# Designing a nanobody against a Rufibacter STAS/SEC14 protein

The target is a STAS/SEC14 domain-containing protein from Rufibacter.

Target sequence: MIIHSGIVTLDFDPDTEILVTEMPDVSHLAAPEVGFCLDVILDSIRGFHVEGLLLDATQSPEGAGDGANGDLARKFTEELGSTCVRKVARIGTADALGMQEAAQPQTIARPFFRDFATKPEGMRWLMDK

Starting nanobody, numbered sequentially along its chain: QVQLQESGGGLVQAGGSLRLSCAASERHVRVYLWGWFRQAPGREREFLAQIKSDDGSTYYAESVKDRTTISRDNAKNTVYLEMNNLNADDTGIYFCAAAFSDRDDTRKISLYWGQGTQVTVSS

Predicted structure:
């Protein structure tokens, strides 16, 4: 059976408290579908005690996202502020998810966002206490 | 092999009600989150509603929340959408989506979209 595209893969390790996520290729998804993928990640964060989040966007081609995803990224970042997540490692281009640098919220500097070219680099940073 | 099957589409009179269902065909899965989307001819795909499987909490798109209800039945792995007071702008293809895991491996959660069901609102 052919499975519909848009699979979000989530892998939580309770020993490290890191949730590793892989976004699908979003070039074929409308902005609301990208938002639903992010909401799945938020639901998982609230269902597990997640302190570190890895967002792997490498399945999307460079430039696959657009400005319409900016509101989704802002909402996602705001929602994370109410969770236990302390660090977010973004792998791949921020443009694919419409995510902007969000390291400086207006009142509380949590979570900290950092971009990496590879998953191992992001994981090393998330594990660094 | 998870399949999402929408049903309840077809022709609806203006001012009438739409009642859709969507079932996951595989019994070895646990659904965590359901969603409904639609796409009208010549328009972008639109989010309508979502519901968490565990506590039933819901979120609705502002444009439809006053006339839309999402619900689910965990025993049947089924989500429902009810929308009232339909008009021509509600014509389109309606899609369900689900976030789920294999009951034997709950550490990986996958998201699938259904193929959609056509809804046509007559004047």
């Amino acid at each position: 059976m052919i499975i519909h595209s848009g699979i979000v893969t989530l892998d939580f390790d309770p020993d490290t408290e890191i949730l590793v996520t892989e976004m699908p290729d979003v070039s074929h998804l409308a902005a609301p579908e990208v938002g639903f993928c992010l909401d799945v990640i938020l639901d998982s964060i609230r269902g597990f005690h997640v302190e570190g989040l890895l967002l792997d966007a490498t399945q999307s081609p460079e430039g696959a996202g657009d400005g319409a995803n900016g509101d989704l990224a802002r909402k996602f970042t705001e929602e994370l502020g109410s969770t236990c997540v302390r660090k977010v490692a973004r792998i791949g281009t921020a443009d694919a998810l419409g995510m902007q640098e969000a390291a400086q919220p207006q009142t509380i500097a949590r979570p900290f966002f950092r971009d990496f070219a590879t998953k191992p680099e992001g994981m090393r940073w998330l594990m660094d206490k | 092999q998870v399949q999402l099957q929408e049903s309840g589409g077809g022709l609806v009179q203006a001012g009438g009600s739409l009642r859709l269902s969507c079932a996951a065909s595989e019994r070895h899965v646990r659904v965590y989150l359901w969603g409904w989307f639609r796409q009208a001819p010549g328009r972008e795909r639109e989010f309508l509603a979502q519901i968490k499987s565990d506590d039933g909490s819901t979120y609705y798109a502002e444009s439809v929340k006053d006339r839309t209800t999402i619900s689910r039945d965990n025993a049947k792995n089924t989500v429902y959408l009810e929308m009232n007071n339909l008009n021509a702008d509600d014509t389109g293809i309606y899609f369900c989506a689900a976030a789920f895991s294999d009951r034997d491996d709950t550490r990986k959660i996958s998201l699938y979209w259904g193929q959609g069901t056509q809804v046509t609102v007559s004047s």

All structures and binding effects here are model predictions, not experimental findings.

## The binder's loops and the target helix

Problem: Would you expect p.Tyr32Leu in CDR1 and p.Lys52Arg in CDR2 to help this binder engage the target?

Solution: Yes, the pair is predicted to help, and it becomes the current lead. Binder position 32 only grazes target Asp43 with either side chain. Arg52 keeps lysine's salt bridge to Asp43 but lies near the like-charged target Arg46. These contacts do not explain the gain, and neither mutation can be credited alone.

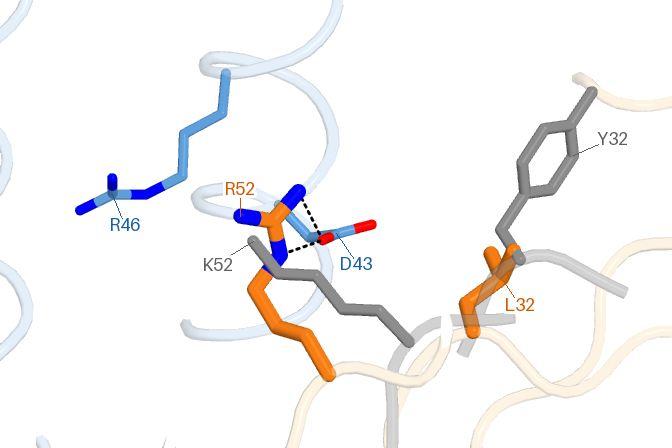
Mutations p.Lys52Arg and p.Tyr32Leu, with old side chains gray, new ones orange, and target Asp43 and Arg46 blue. Dashes in these pictures mark polar contacts in a single prediction; the text goes by what most predictions agree on, which may be fewer bonds.

Problem: In what direction, if any, would p.Trp34Tyr in CDR1 and p.Ser110Asp in CDR3 move binding?

Solution: Sharply downward, by prediction, so both are dropped. In the lead, Trp34 brushes target Phe36, while Ser110 skims target Gly6 and Ile7. The variant cannot be placed reliably, leaving the cause open.

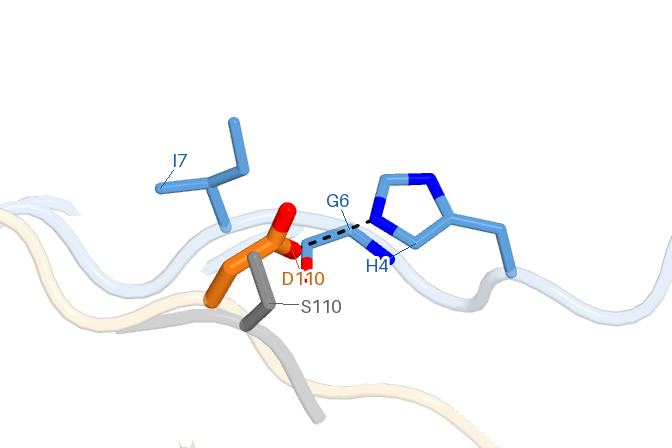
Mutation p.Ser110Asp beside target His4, Gly6 and Ile7.

Problem: Are p.Gly35Lys in CDR1 and p.Ala99Leu in CDR3 worth making?

Solution: Probably not; binding is predicted to fall steeply, and the lead stands. Both small residues lightly touch target Phe36, and both replacements press against it. Lys35 also forms a salt bridge with target Asp39 but approaches target Lys75. The binder shifts, its Leu33 leaving Phe36 and its Arg45 losing a salt bridge to target Glu33. The added bulk may crowd out existing contacts.

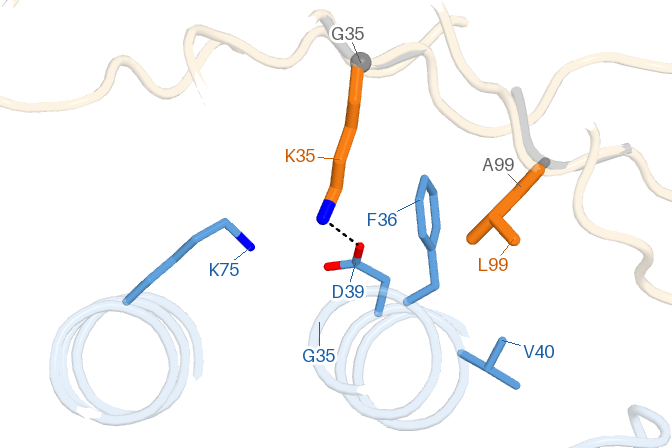
Mutations p.Ala99Leu and p.Gly35Lys near target Phe36, Asp39 and Lys75, with the old binder overlaid on the new pose.

Problem: How is binding affected by p.Gly35Ser alone?

Solution: Very negatively, in the model, so glycine stays. No dependable pose emerges. Since even serine is poorly tolerated, there may be no room for a side chain this close to target Phe36.

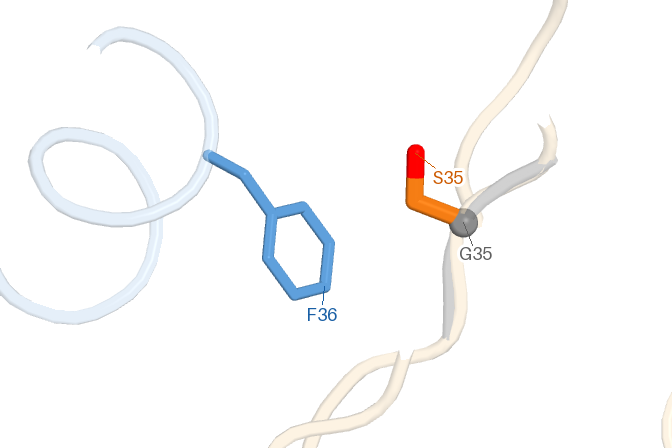
Mutation p.Gly35Ser near target Phe36, overlaid on the earlier pose.

Problem: Would p.Trp34Tyr with p.Ala99Thr be a step backward for this binder?

Solution: Yes, predicted binding worsens greatly, and neither is kept. The original residues graze target Phe36, with Ala99 also reaching target Val40, but the variant's placement is uncertain. Tyr34 appears in both this pair and an earlier losing one, which makes it a suspect without isolating it.

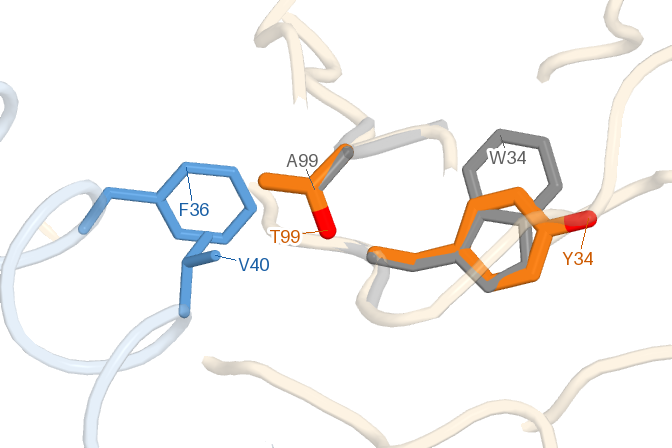
Mutations p.Ala99Thr and p.Trp34Tyr near target Phe36 and Val40, overlaid on the earlier pose.

## The strand edge and the helix face

Problem: Would you expect p.Ser110Lys in CDR3 to help the binder engage?

Solution: No, predicted engagement is about the same, and the lead keeps serine. Either residue only skims target Gly6 and Ile7, so the added positive charge seems to find no partner.

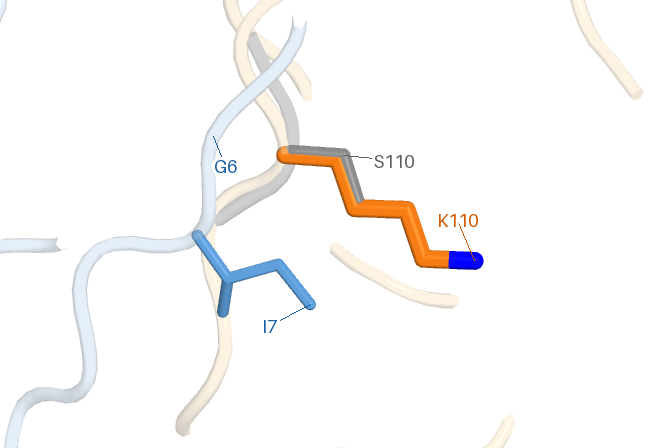
Mutation p.Ser110Lys beside target Gly6 and Ile7.

Problem: Which way, if any, would p.Leu33Asn in CDR1 and p.Ala99Gly in CDR3 move binding?

Solution: Far downward, the model predicts, so the lead is unchanged. Its Leu33 rests against target Phe36 and Asp39, whereas the variant has no trustworthy pose. Both mutations remove nonpolar surface near Phe36, a plausible cause, though their effects cannot be separated.

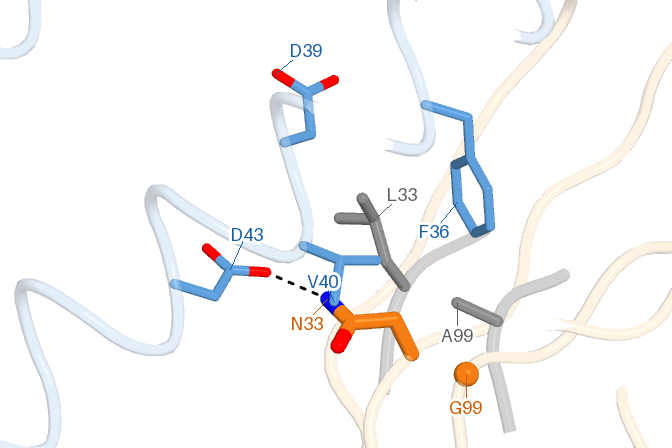
Mutations p.Leu33Asn and p.Ala99Gly with target Phe36, Asp39, Val40 and Asp43.

Problem: Is p.Leu33Asp on its own worth it for the binder?

Solution: Probably not; a large loss of binding is predicted, and leucine stays. Aspartate gives up the packing against target Phe36 and Asp39 and puts a negative charge near target Asp43. The binder shifts, trading several contacts for others. Lost hydrophobic contact, perhaps compounded by repulsion, is the likely cost.

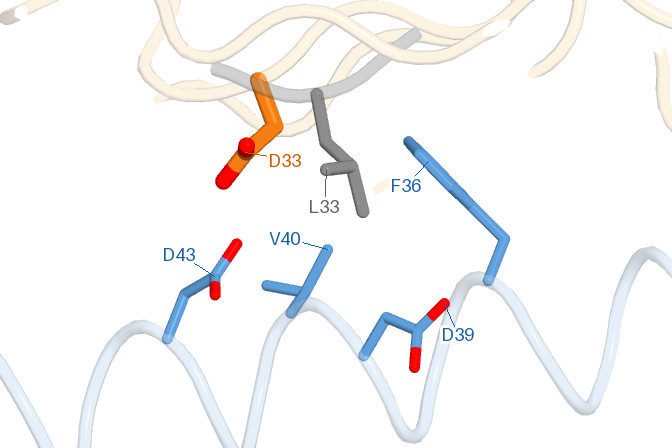
Mutation p.Leu33Asp with target Phe36, Asp39, Val40 and Asp43.

## CDR3 along the target strand

Problem: How is binding affected by p.Arg107Tyr in CDR3?

Solution: Hardly at all, by prediction, so arginine remains. Arg107 makes a backbone hydrogen bond with target Leu10 and a salt bridge with Asp11. In a shifted pose, tyrosine instead pairs its backbone with target Phe12 and lies against Phe12, Pro14 and Phe48. Aromatic packing appears roughly to offset what is lost.

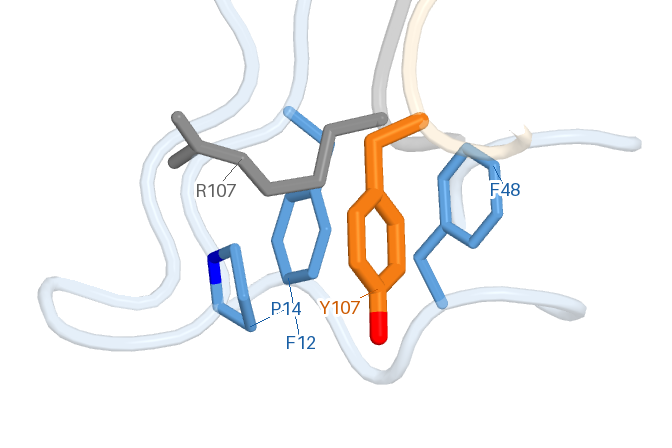
Mutation p.Arg107Tyr near target Phe12, Pro14 and Phe48, with the old binder overlaid on the new pose.

Problem: Would p.Ile109Phe in CDR3 set this binder back?

Solution: Yes, modelled binding worsens, and isoleucine is retained. Both residues hydrogen-bond through the backbone to target Val8 and nestle against Leu10 and Val40. Elsewhere, binder Gln50 loses contact with target Asp39. The larger ring may fit less well between strand and helix.

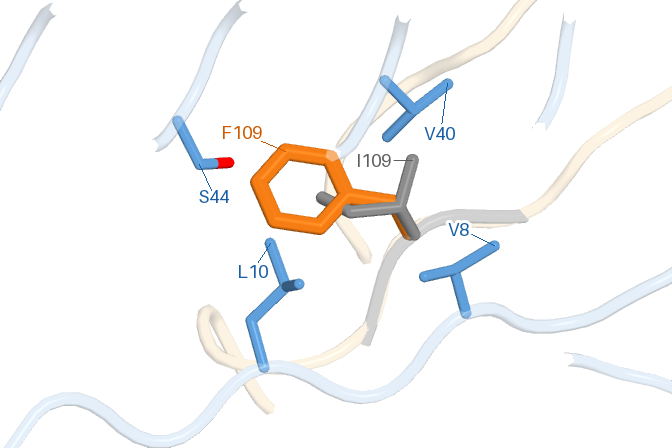
Mutation p.Ile109Phe among target Val8, Leu10, Val40 and Ser44.

## Around target Phe36 and Asp43

Problem: Would you expect p.Trp34Ile in CDR1 to help engagement?

Solution: No, it is predicted to hinder engagement severely and is discarded. Trp34 makes only glancing contact with target Phe36, yet the variant cannot be placed with confidence. Tryptophan may support the shape of the binder's own loops, which would also fit the losses involving tyrosine here.

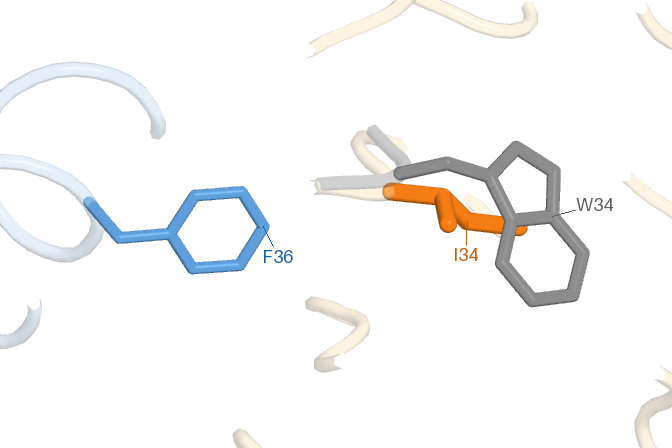
Mutation p.Trp34Ile near target Phe36, overlaid on the earlier pose.

Problem: In what direction, if any, would p.Arg52Asp in CDR2 move binding?

Solution: Upward, by prediction, and this variant becomes the current lead. The salt bridge to target Asp43 disappears, and Asp52 sits against that residue despite their shared charge. However, the like-charge pairing with target Arg46 is gone, binder Leu33 gains contact with target Val40 and Asp43, and binder Arg45 meets target Pro32. Closer packing around a shorter side chain may outweigh the lost bridge.

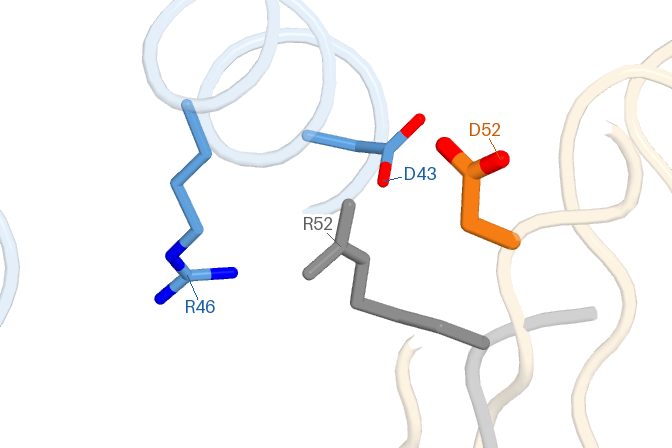
Mutation p.Arg52Asp beside target Asp43 and Arg46.

## The backbone pairing of CDR3

Problem: Are p.Ile109Val and p.Tyr112Glu in CDR3 worth making together?

Solution: Probably not; binding is expected to drop sharply, so the lead holds. Val109 keeps isoleucine's contacts, but Glu112 only brushes target His4, where tyrosine packs against it. Binder Leu111 loses its backbone hydrogen bond to target Ser5, and binder Leu33 and Asp52 no longer rest on target Asp43. Either mutation could contribute.

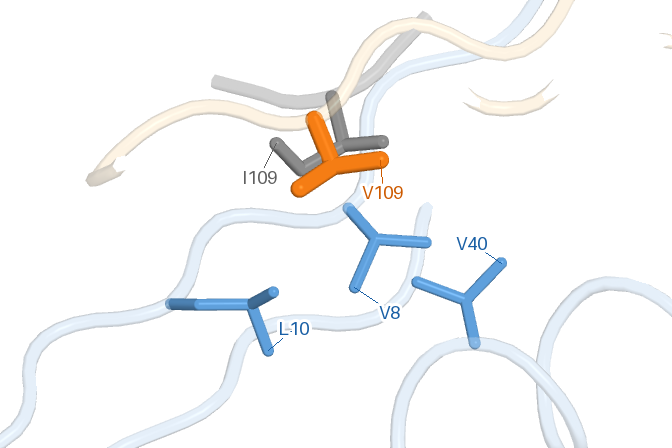
Mutation p.Ile109Val among target Val8, Leu10 and Val40.

Problem: How does binding respond to the binder mutation p.Ile109Leu?

Solution: Very negatively, in the model, and isoleucine stays. Ile109 spans target Leu10 and Val40, while its isomer yields no reliable pose. Together with the phenylalanine step, this suggests that shape matters here as well as hydrophobicity.

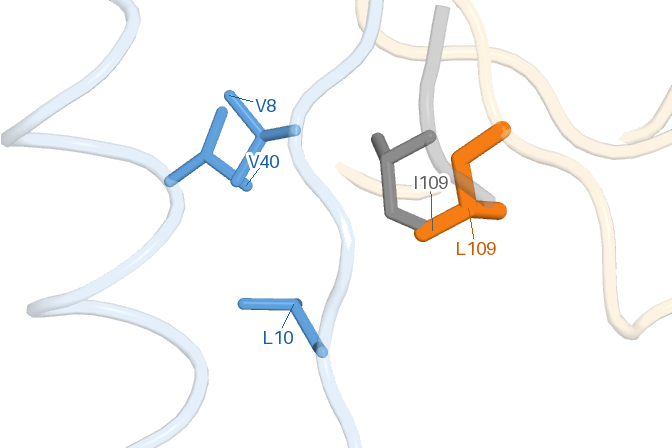
Mutation p.Ile109Leu near target Val8, Leu10 and Val40, overlaid on the earlier pose.

## Around target Asp39 and Val40

Problem: Would p.Tyr59Arg in CDR2 be a step backward?

Solution: No, the prediction is more like standing still, and tyrosine remains. Tyr59 grazes target Glu79. Arginine instead forms a salt bridge with target Asp39, which also gains a hydrogen bond from binder Gln50. Such polar contacts may do little more than repay the cost of displacing water.

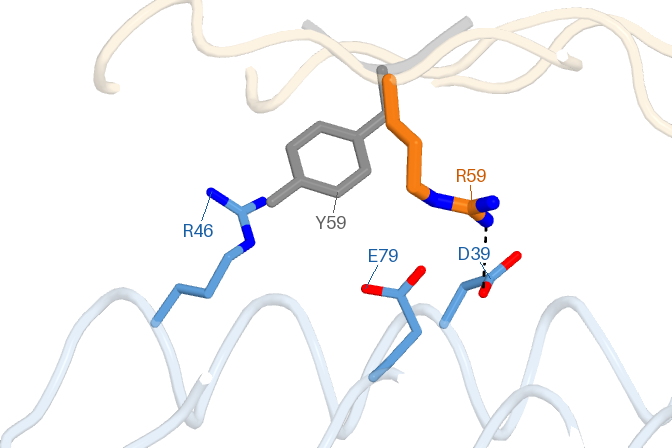
Mutation p.Tyr59Arg with target Asp39, Arg46 and Glu79.

Problem: Would you expect p.Leu33Tyr in CDR1 to help the binder engage?

Solution: No, engagement is predicted to suffer greatly, so leucine is kept. In the current lead it fits against target Phe36, Asp39, Val40 and Asp43, but tyrosine leaves the pose uncertain. Given the losses involving asparagine and aspartate, the site seems to prefer a medium-sized nonpolar side chain.

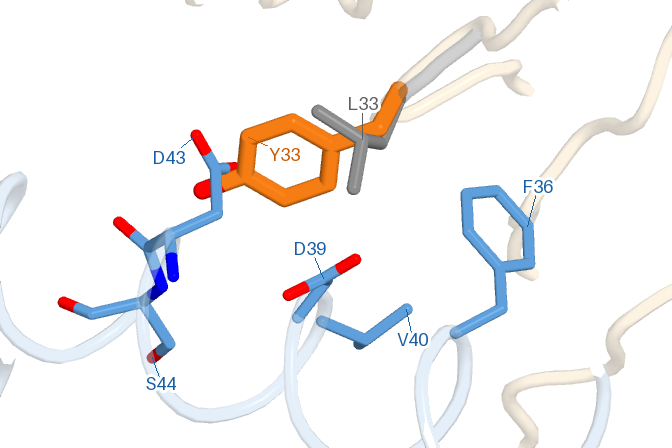
Mutation p.Leu33Tyr near target Phe36, Asp39, Val40 and Asp43, overlaid on the earlier pose.

Problem: Which way, if any, would p.Ala99Arg in CDR3 move binding?

Solution: Steeply downward, by prediction, and the lead stands. Alanine lightly touches target Phe36 and Val40, and no convincing pose appears with arginine. A long, charged side chain probably suits this nonpolar spot poorly. Alanine may be the best fit, although leucine, threonine and glycine appear only alongside other mutations.

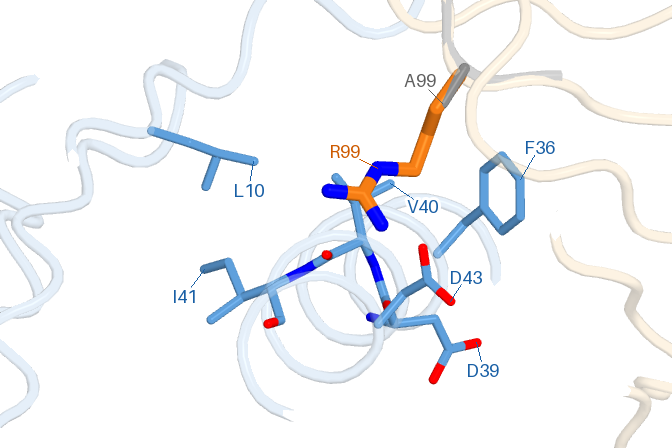
Mutation p.Ala99Arg near target Phe36, Asp39 and Val40, overlaid on the earlier pose.

## The whole interface

The best design carries p.Tyr32Leu and p.Lys52Asp relative to the start, and its predicted binding is far better.

Final sequence: QVQLQESGGGLVQAGGSLRLSCAASERHVRVLLWGWFRQAPGREREFLAQIDSDDGSTYYAESVKDRTTISRDNAKNTVYLEMNNLNADDTGIYFCAAAFSDRDDTRKISLYWGQGTQVTVSS

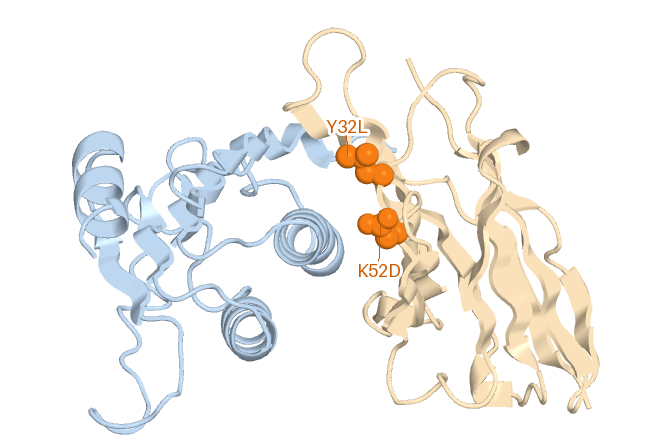
The final complex, with the target pale blue, the binder pale orange and side chains that differ from the start as orange spheres.

The predictions favor nonpolar cover for the target helix around Phe36 and Val40, supplied by binder Leu33, Phe37, Ala97, Ile109, Leu111 and Trp113. They also favor backbone pairing from binder Arg107, Ile109, Leu111 and Trp113 to the target stretch from Ile3 to Leu10. Alongside, binder Tyr112 rests on target His4, and binder Arg45 and Arg107 form salt bridges with target Glu33 and Asp11, respectively.

In the binder, the favored choices are leucine at 33, isoleucine at 109 and aspartate over arginine at 52. Trp34, Gly35 and Ala99 are best preserved despite their slight contacts, while positions 59, 107 and 110 each tolerate a substitution without gain. The predictions argue against adding bulk or charge beside target Phe36, and against assuming that a similar side chain is harmless or that an extra salt bridge will help.